# Replacing side chains in a minibinder against a plant cystatin domain

A tryptophan stood out on the surface of the target, a cystatin domain from Pentapetalae, offering a broad ring for packing and a ring NH for hydrogen bonding. Facing it was a minibinder of 94 residues. Every complex described here was modeled, so the structures and binding outcomes are predictions, not measurements.

Target sequence: MLCDGICGIPGGWQPITNLKDPHVVEIAEFAVTQHNKVAKENLKFESVIKGETQVVAGMNYKLVLAAKDGEAENNYEAVVWEKAWLGYRNLTSFKIVHS

Starting binder: DEEERLLVELFRMIFERELIRRLLRERGLPEYRVEVRKDGGNAIVTLRLDDGNEVIRRAPFKAFRKSPELREKAPLAVPVDIIEEAAAKKAASQ

Here is the predicted structure of the unmutated complex.
């Protein structure tokens, strides 16, 4: 329960105000790259459409991003768990979503 | 520099906030000491428990300088990370 300028208990989701934040874009690129390695695909990251962060033991990023699969552009939801101060980053979910 | 000094002071102060003190109590860690110091390019956050155990985190200042998202939220996320690790260590030793 961490409301008072830092609104969010562990588990509270807060919207990302600047989707072009360099770190947000980096997380989105990591998600696509990691997904490609695991799923043996060749998606090409395009942009972040929207996203939220969640303070946990670290930071969760839930991003809706656009990426090309060949000629088709699709939207995907990715969740990445990161502890930037430890250099730790893990893709915990990646799925296609309908716009 | 000034931004680094302010971050170190922020880490010190955040452990005095009631929300963080409550989290510590909920995790079975009501007695603790916090030290935060600057060491080169890092803030070093140390949580010492009454059983002599400690948990340390190094938070590189560079990680926060180019990312407003991280700068805004990491001051809370680092203490939460430390507290959860300390609680896990206590549970494992019991």
């Amino acid at each position: 329960m961490l409301c008072d300028g830092i609104c969010g208990i562990p588990g509270g989701w807060q919207p990302i105000t600047n989707l072009k934040d360099p770190h947000v874009v980096e997380i989105a690129e990591f998600a696509v790259t990691q997904h490609n390695k695991v799923a043996k695909e060749n998606l090409k990251f395009e942009s972040v459409i929207k996203g939220e962060t969640q303070v946990v033991a670290g930071m969760n990023y839930k991003l809706v991003l656009a990426a090309k699969d060949g000629e088709a552009e699709n939207n995907y939801e990715a969740v990445v768990w990161e502890k930037a101060w430890l250099g730790y980053r893990n893709l915990t979910s990646f799925k296609i979503v309908h716009s | 520099d000034e931004e680094e000094r302010l971050l170190v002071e922020l880490f010190r102060m955040i452990f005095e906030r009631e929300l963080i003190r409550r989290l510590l109590r909920e995790r079975g860690l009501p007695e603790y000491r916090v030290e935060v110091r600057k060491d080169g390019g890092n803030a070093i956050v140390t949580l010492r428990l009454d059983d002599g155990n400690e948990v340390i985190r190094r938070a590189p200042f560079k990680a926060f300088r180019k990312s407003p998202e991280l700068r805004e939220k990491a001051p809370l996320a680092v203490p939460v990370d430390i507290i959860e690790e300390a609680a896990a260590k206590k549970a494992a030793s019991q």

The binder's third helix made most of the initial contacts, running from target Asp21 past Val55 and Met59 to Trp85. Each mutant was built on the running best and compared with it.

## Mutant 1: R57E

Binder Arg57, on the third strand, lay against target Leu86, near the likewise positive Lys83. The predicted effect of R57E on binding was strongly detrimental. The mutant could not be placed reliably on the target, leaving the cause unclear, but removing an apparent charge repulsion was evidently no guarantee of a gain.

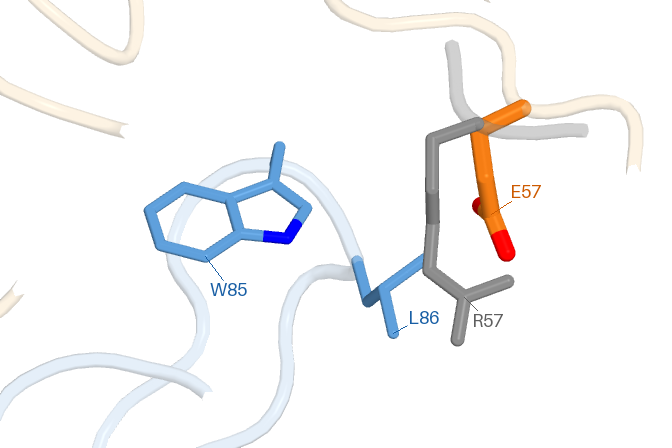
R57E near target Trp85 and Leu86, with the mutant laid onto the earlier pose, the old side chain gray, the new one orange and target residues blue. Throughout, dashed lines are the polar contacts of just the one model drawn; the text goes by what most predictions agree on, which may be fewer bonds.

## Mutant 2: R58H, E69D, E84R

Binder Arg58 grazed target Trp85, and binder Glu84 met target Ala57. Binder Glu69 rested on target Ile16, Asp21 and Val24, its backbone hydrogen bonding to Asp21. With these replacements, the binder was predicted to bind far less strongly. No dependable pose emerged, and no single replacement could be blamed.

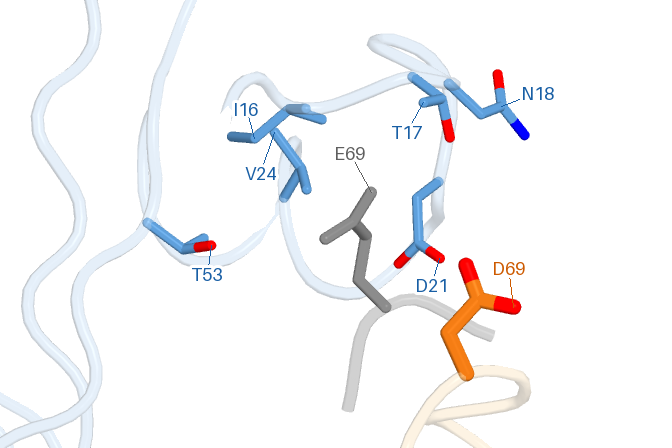
E69D, laid onto the earlier pose, near target Ile16, Asp21 and Val24.

## Mutant 3: V78F

Binder Val78, in the third helix, touched target Trp85. Incorporating V78F was predicted to boost affinity greatly, and this mutant became the running best. Phe78 kept that contact, binder Ala77 gained target Gly58, and binder Arg57 no longer sat near target Lys83, although binder Leu70 lost target Ala84. The larger ring may have seated the helix better in this particular background.

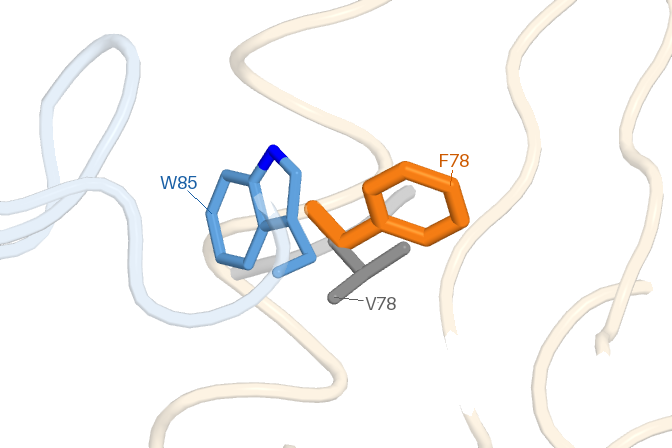
V78F beside target Trp85.

## Mutant 4: P68H, L76Y, A77T

In the third helix, Pro68 brushed target Asp21, Leu76 met target Pro10 and Val55, and Ala77 nestled against target Gly58, Met59 and Trp85. In the prediction, this mutant fell far short of the running best. Its pose was uncertain. Branched threonine or bulky tyrosine may have crowded a close fit.

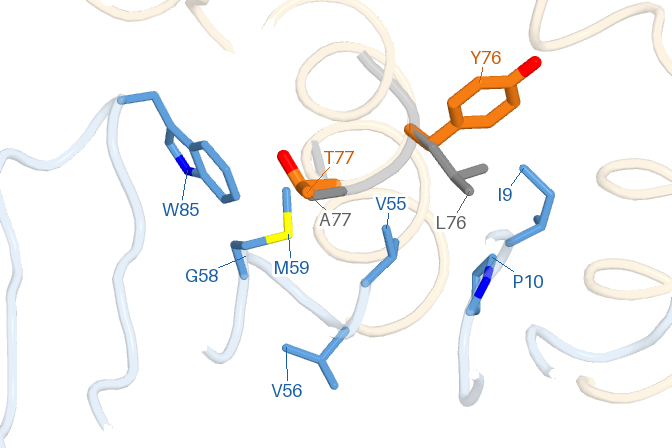
A77T and L76Y among target Pro10, Val55, Gly58, Met59 and Trp85.

## Mutant 5: K66L

Binder Lys66, in the loop before the third helix, had no lasting target contact. Against the running best, K66L was predicted to leave a poorer binder. Leu66 reached target His23, while binder Glu69 traded its hydrogen bond to target Asp21 and its contact with Val24 for hydrogen bonds to target Thr17 and Asn18. In this background, the rearrangement perhaps cost more than the new packing returned.

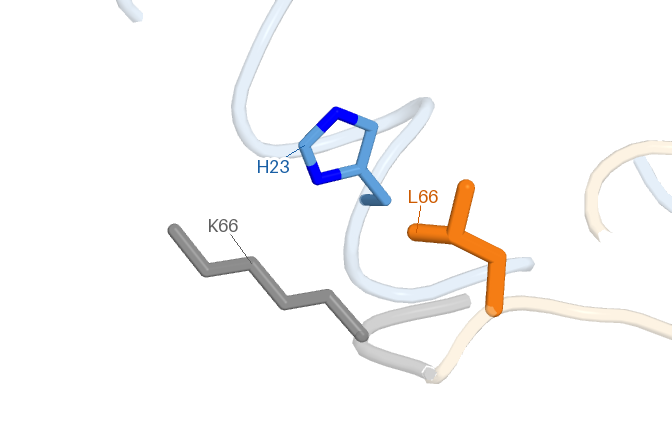
K66L beside target His23, with the old binder laid onto the new pose.

## Mutant 6: L10Y, E69Y, K73L

Leu10, in the binder's first helix, touched target Ile6, and binder Glu69 met target Asp21 and Val24. Binder Lys73 lay on target Met59 and hydrogen bonded to Thr53. Together, the replacements disfavored predicted binding. Tyr10 met target Leu2, and Tyr69 added target Ile16 and a hydrogen bond to Thr53, while Leu73 kept only Met59. Losing the lysine's polar tip may have outweighed the additions.

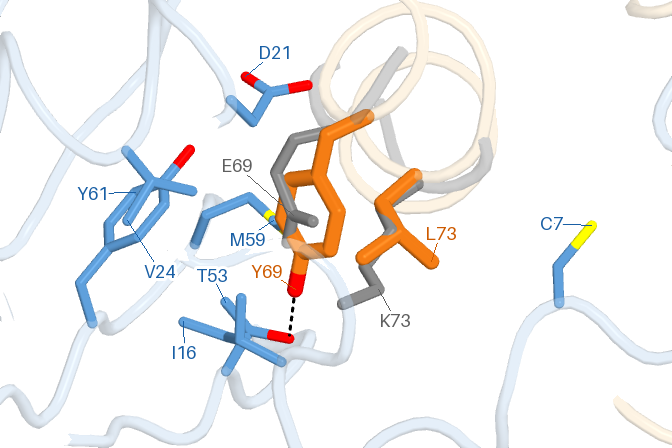
E69Y and K73L near target Ile16, Asp21, Val24, Thr53 and Met59.

## Mutant 7: E69Y, F78I, E84V

Along the third helix, Glu69 contacted target Asp21 and Val24, Phe78 target Trp85, and Glu84 target Ala57. The computed effect of replacing all three was severely detrimental to binding. With no trustworthy pose, contacts could not explain the loss.

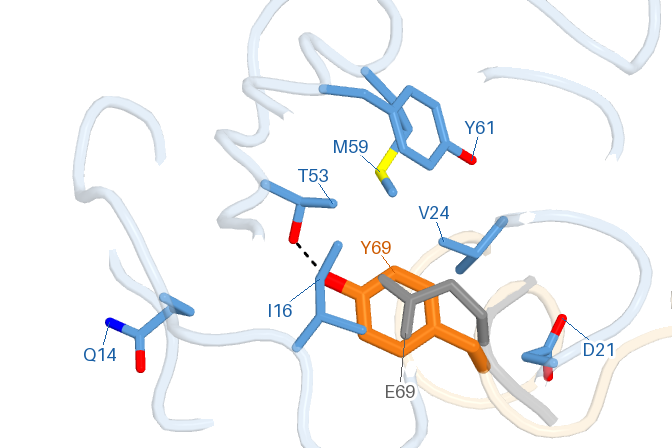
E69Y near target Asp21, Val24 and Thr53.

## Mutant 8: E69D, L76F, E84Q

Binder Glu69 and Glu84 had those same partners, and binder Leu76 lay on target Pro10 and Val55. Edited this way, the binder was expected to bind much less strongly. Its placement was again unresolved. Aspartate's shorter reach or phenylalanine's rigid bulk could have contributed.

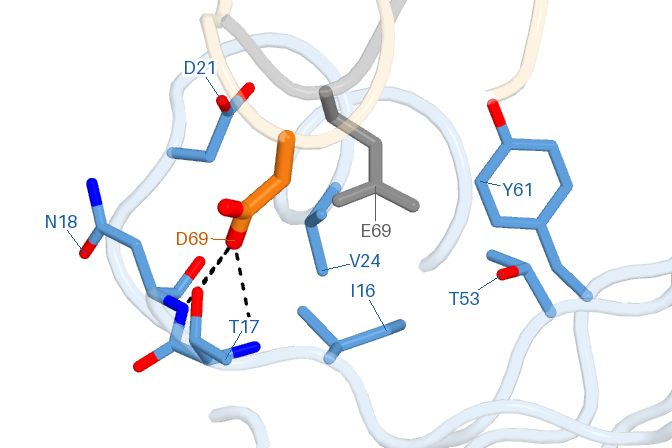
E69D near target Ile16, Asp21 and Val24.

## Mutant 9: L19S, E72R, L76M

Leu19, in the binder's second helix, touched target Pro10. In the third, Glu72 skimmed target Ile6 and Cys7, and Leu76 covered target Pro10 and Val55. Incorporating these replacements raised predicted affinity, and all were carried forward.

Met76 kept both partners and added target Cys7, whereas Ser19 and Arg72 made only glancing contacts. Flexible methionine may have suited this patch better than the rings tried earlier, though its contribution was not isolated.

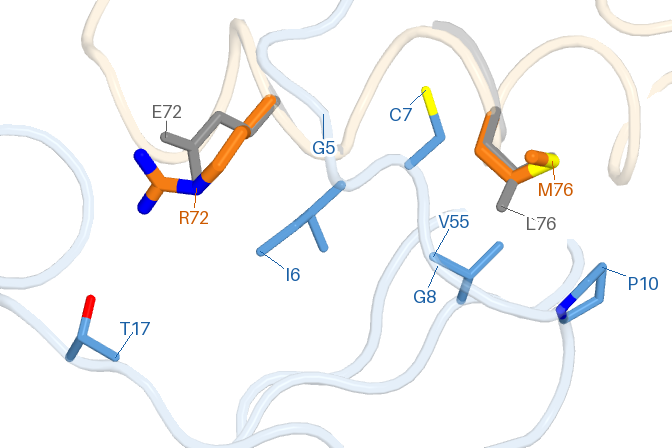
L76M and E72R near target Cys7, Pro10, Thr17 and Val55.

## Mutant 10: A59W

Binder Ala59, on the third strand, sat against target Trp85. When modeled, A59W underperformed the running best by a wide margin. Trp59 still touched that ring, but binder Ala63 and Phe64 lost it, and binder Asp81 stopped packing against target Lys83. The large indole probably displaced its neighbors from a space suited to a methyl group.

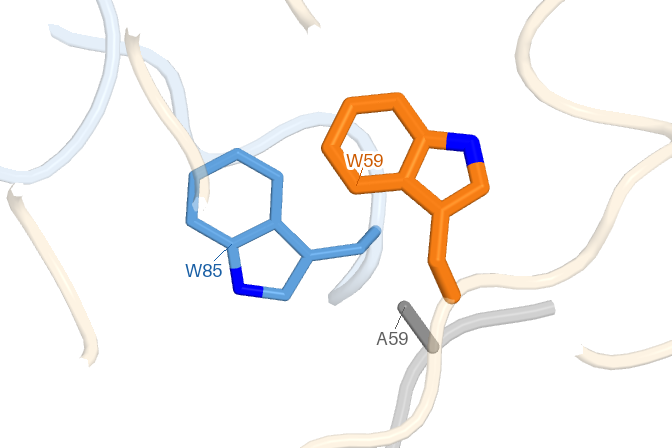
A59W beside target Trp85.

## Mutant 11: K66L, F78V

Binder Lys66 now lay near the positive target Arg89, and binder Phe78 still met target Trp85. Against the running best, the pair was predicted to give a better binder, and both replacements were kept.

Leu66 contacted target His23, and Val78 retained Trp85. Binder Arg17, Ser19 and Ile20 engaged target Gly8, Ile9 and Pro10, respectively, while binder Ala59 and Ala63 left target Trp85. Relief of charge repulsion may have helped. Earlier comparisons had favored both lysine and phenylalanine, so a replacement's value apparently depended on its surroundings.

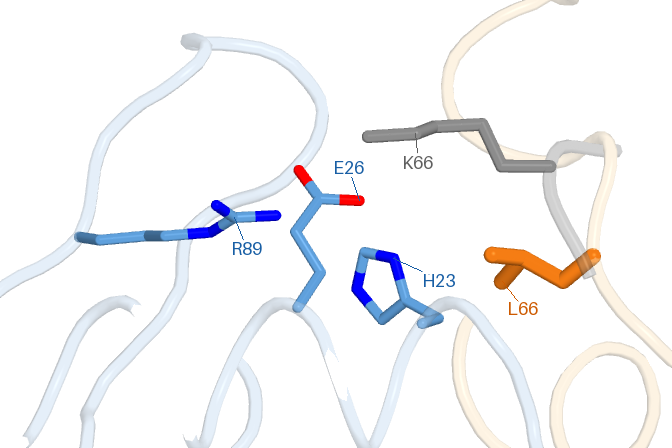
K66L near target His23, Glu26 and Arg89.

## Mutant 12: A74T, P75A, P79A

In the third helix, Ala74 grazed target Met59, Pro75 touched target Ile6, and Pro79 had no consistent partner. These replacements favored binding in the prediction, giving a new running best.

Thr74 reached target Trp85, while neither alanine held a target contact. Binder Lys73 gained target Val55 and Met59, and binder Ser19 hydrogen bonded to the backbone of target Gly8, though contacts with target Ile6 fell away. Because proline lacks the backbone NH that helices use, its removal may have regularized the helix.

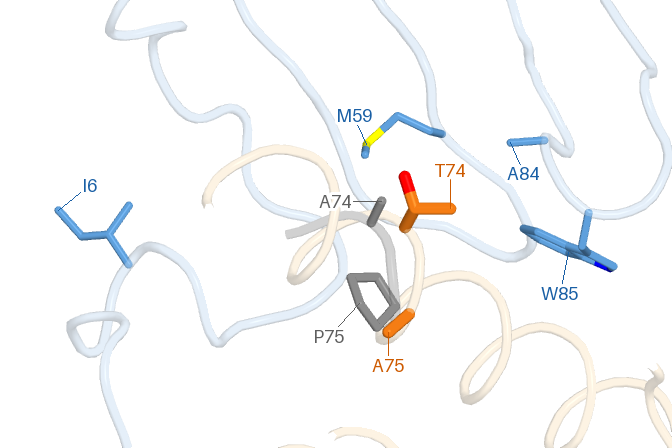
A74T and P75A near target Ile6, Met59 and Trp85.

## Mutant 13: L66K, E69M, V80I

Binder Leu66 touched target His23, Glu69 hydrogen bonded to target Thr17, and Val80 fitted against target Pro10, Val56 and Ala57. The predicted effect of the replacements on binding was detrimental.

Lys66 formed a salt bridge with target Glu26, Met69 met target Ile16, Asn18 and Asp21, and Ile80 exchanged target Pro10 for Ile6. These contacts perhaps failed to repay the lost hydrogen bonds to target Thr17 and Gly8, or binder Thr74's departure from target Trp85.

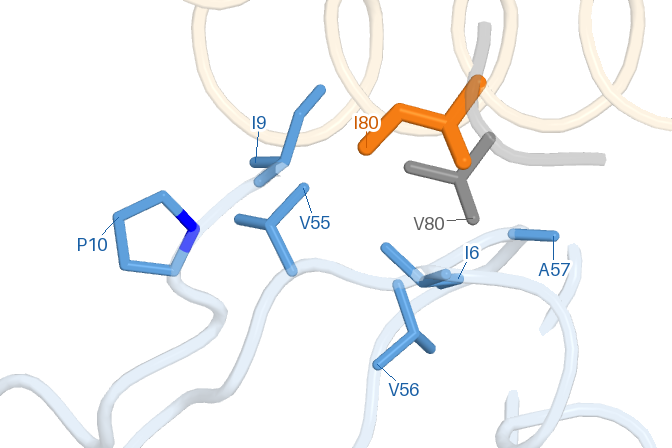
V80I among target Ile6, Pro10, Val56 and Ala57.

## Mutant 14: L66H, E69I, K73I

Binder Leu66 and Glu69 met target His23 and Thr17, respectively. Binder Lys73 stretched across target Gln14, Val55 and Met59 and hydrogen bonded to Thr53. So edited, the binder was predicted to bind far less strongly.

His66 kept its partner, but Ile69 hardly reached Thr17, Ile73 retained only Met59, and binder Val80 and Asp81 lost target Ala57. Isoleucine likely lacked the reach and polarity of the side chains it replaced.

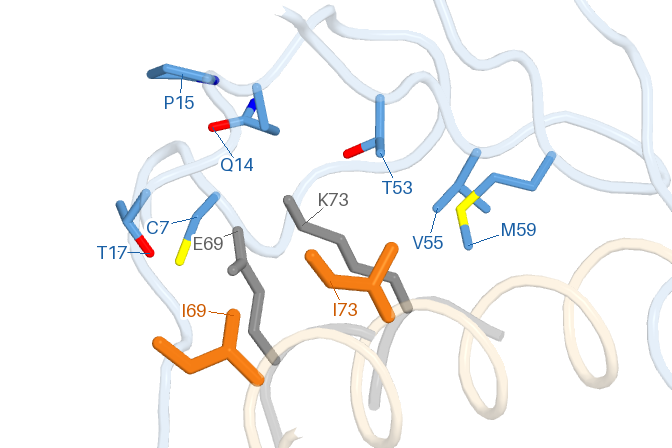
K73I and E69I near target Gln14, Thr17, Thr53, Val55 and Met59.

## Mutant 15: R58K, L70Y

Binder Arg58 brushed target Trp85, and binder Leu70 leaned on target His23. Incorporating both replacements left predicted affinity about the same, and neither was kept. Lys58 remained peripheral, while Tyr70 spread over target Asp21, Val24, Thr53, Met59 and Tyr61. Lost hydrogen bonds to target Gly8 and Thr17 may have offset the broader packing.

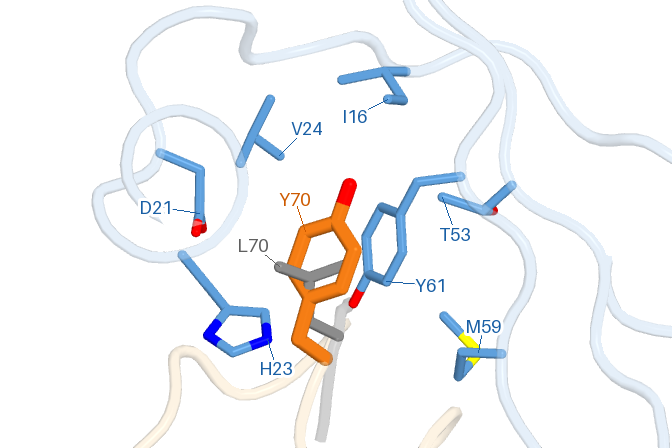
L70Y among target Asp21, His23, Val24, Thr53, Met59 and Tyr61.

## Mutant 16: R17L

Arg17, in a binder loop, only skimmed target Asp4 and Gly8. R17L had an essentially neutral influence on predicted binding and was not retained. Leu17 met target Leu2 and Asp4, and binder Met13 also reached Leu2. Packing against this possibly mobile end of the target seemed to add little.

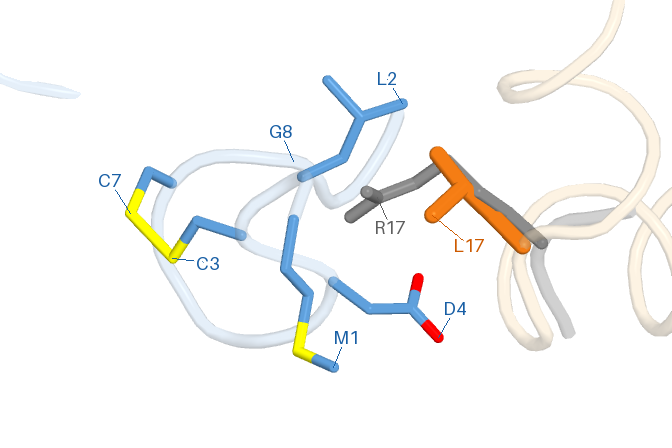
R17L near target Leu2, Asp4 and Gly8.

## What the target wants from a binder

Mutant 12 was the best design overall, predicted to bind far better than the start. It carried L19S, K66L, E72R, A74T, P75A, L76M and P79A, with position 78 back at valine.

Final binder: DEEERLLVELFRMIFERESIRRLLRERGLPEYRVEVRKDGGNAIVTLRLDDGNEVIRRAPFKAFRLSPELRRKTAMAVAVDIIEEAAAKKAASQ

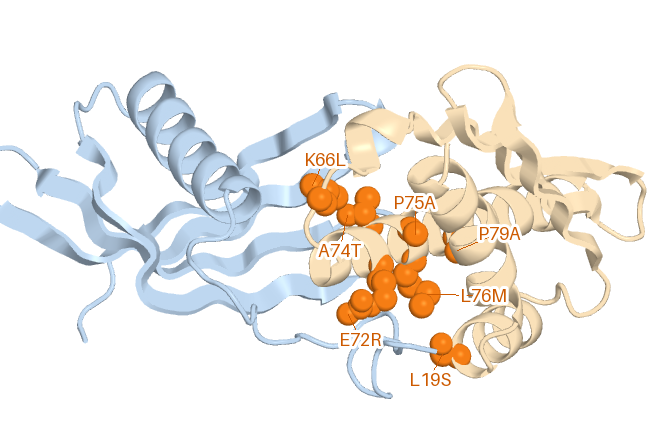
The final complex, with the target pale blue, the binder pale orange and side chains that differ from the start as orange spheres.

The predictions favored a helix that surrounded target Trp85 with compact side chains: binder Thr74, Ala77 and Val78, joined by Pro60 from the strand. Phenylalanine also served at position 78. Hydrophobic Met76 and Val80 on the binder covered target Val55 to Ala57 and Pro10, while binder Leu66 and Leu70 met target His23, although the value of Leu66 depended on context.

The favored design also held polar links, from binder Ser19 to target Gly8, Ser67 to target Asp21, Glu69 to target Thr17 and Lys73 to target Thr53, plus a salt bridge from Asp81 to target Lys83. It had alanine rather than proline at positions 75 and 79.

The predictions most clearly disfavored glutamate at binder position 57 and tryptophan at 59. Mutants that replaced Glu69, Lys73 or Glu84, or put a ring at position 76, also consistently fared worse, though those replacements always came with others.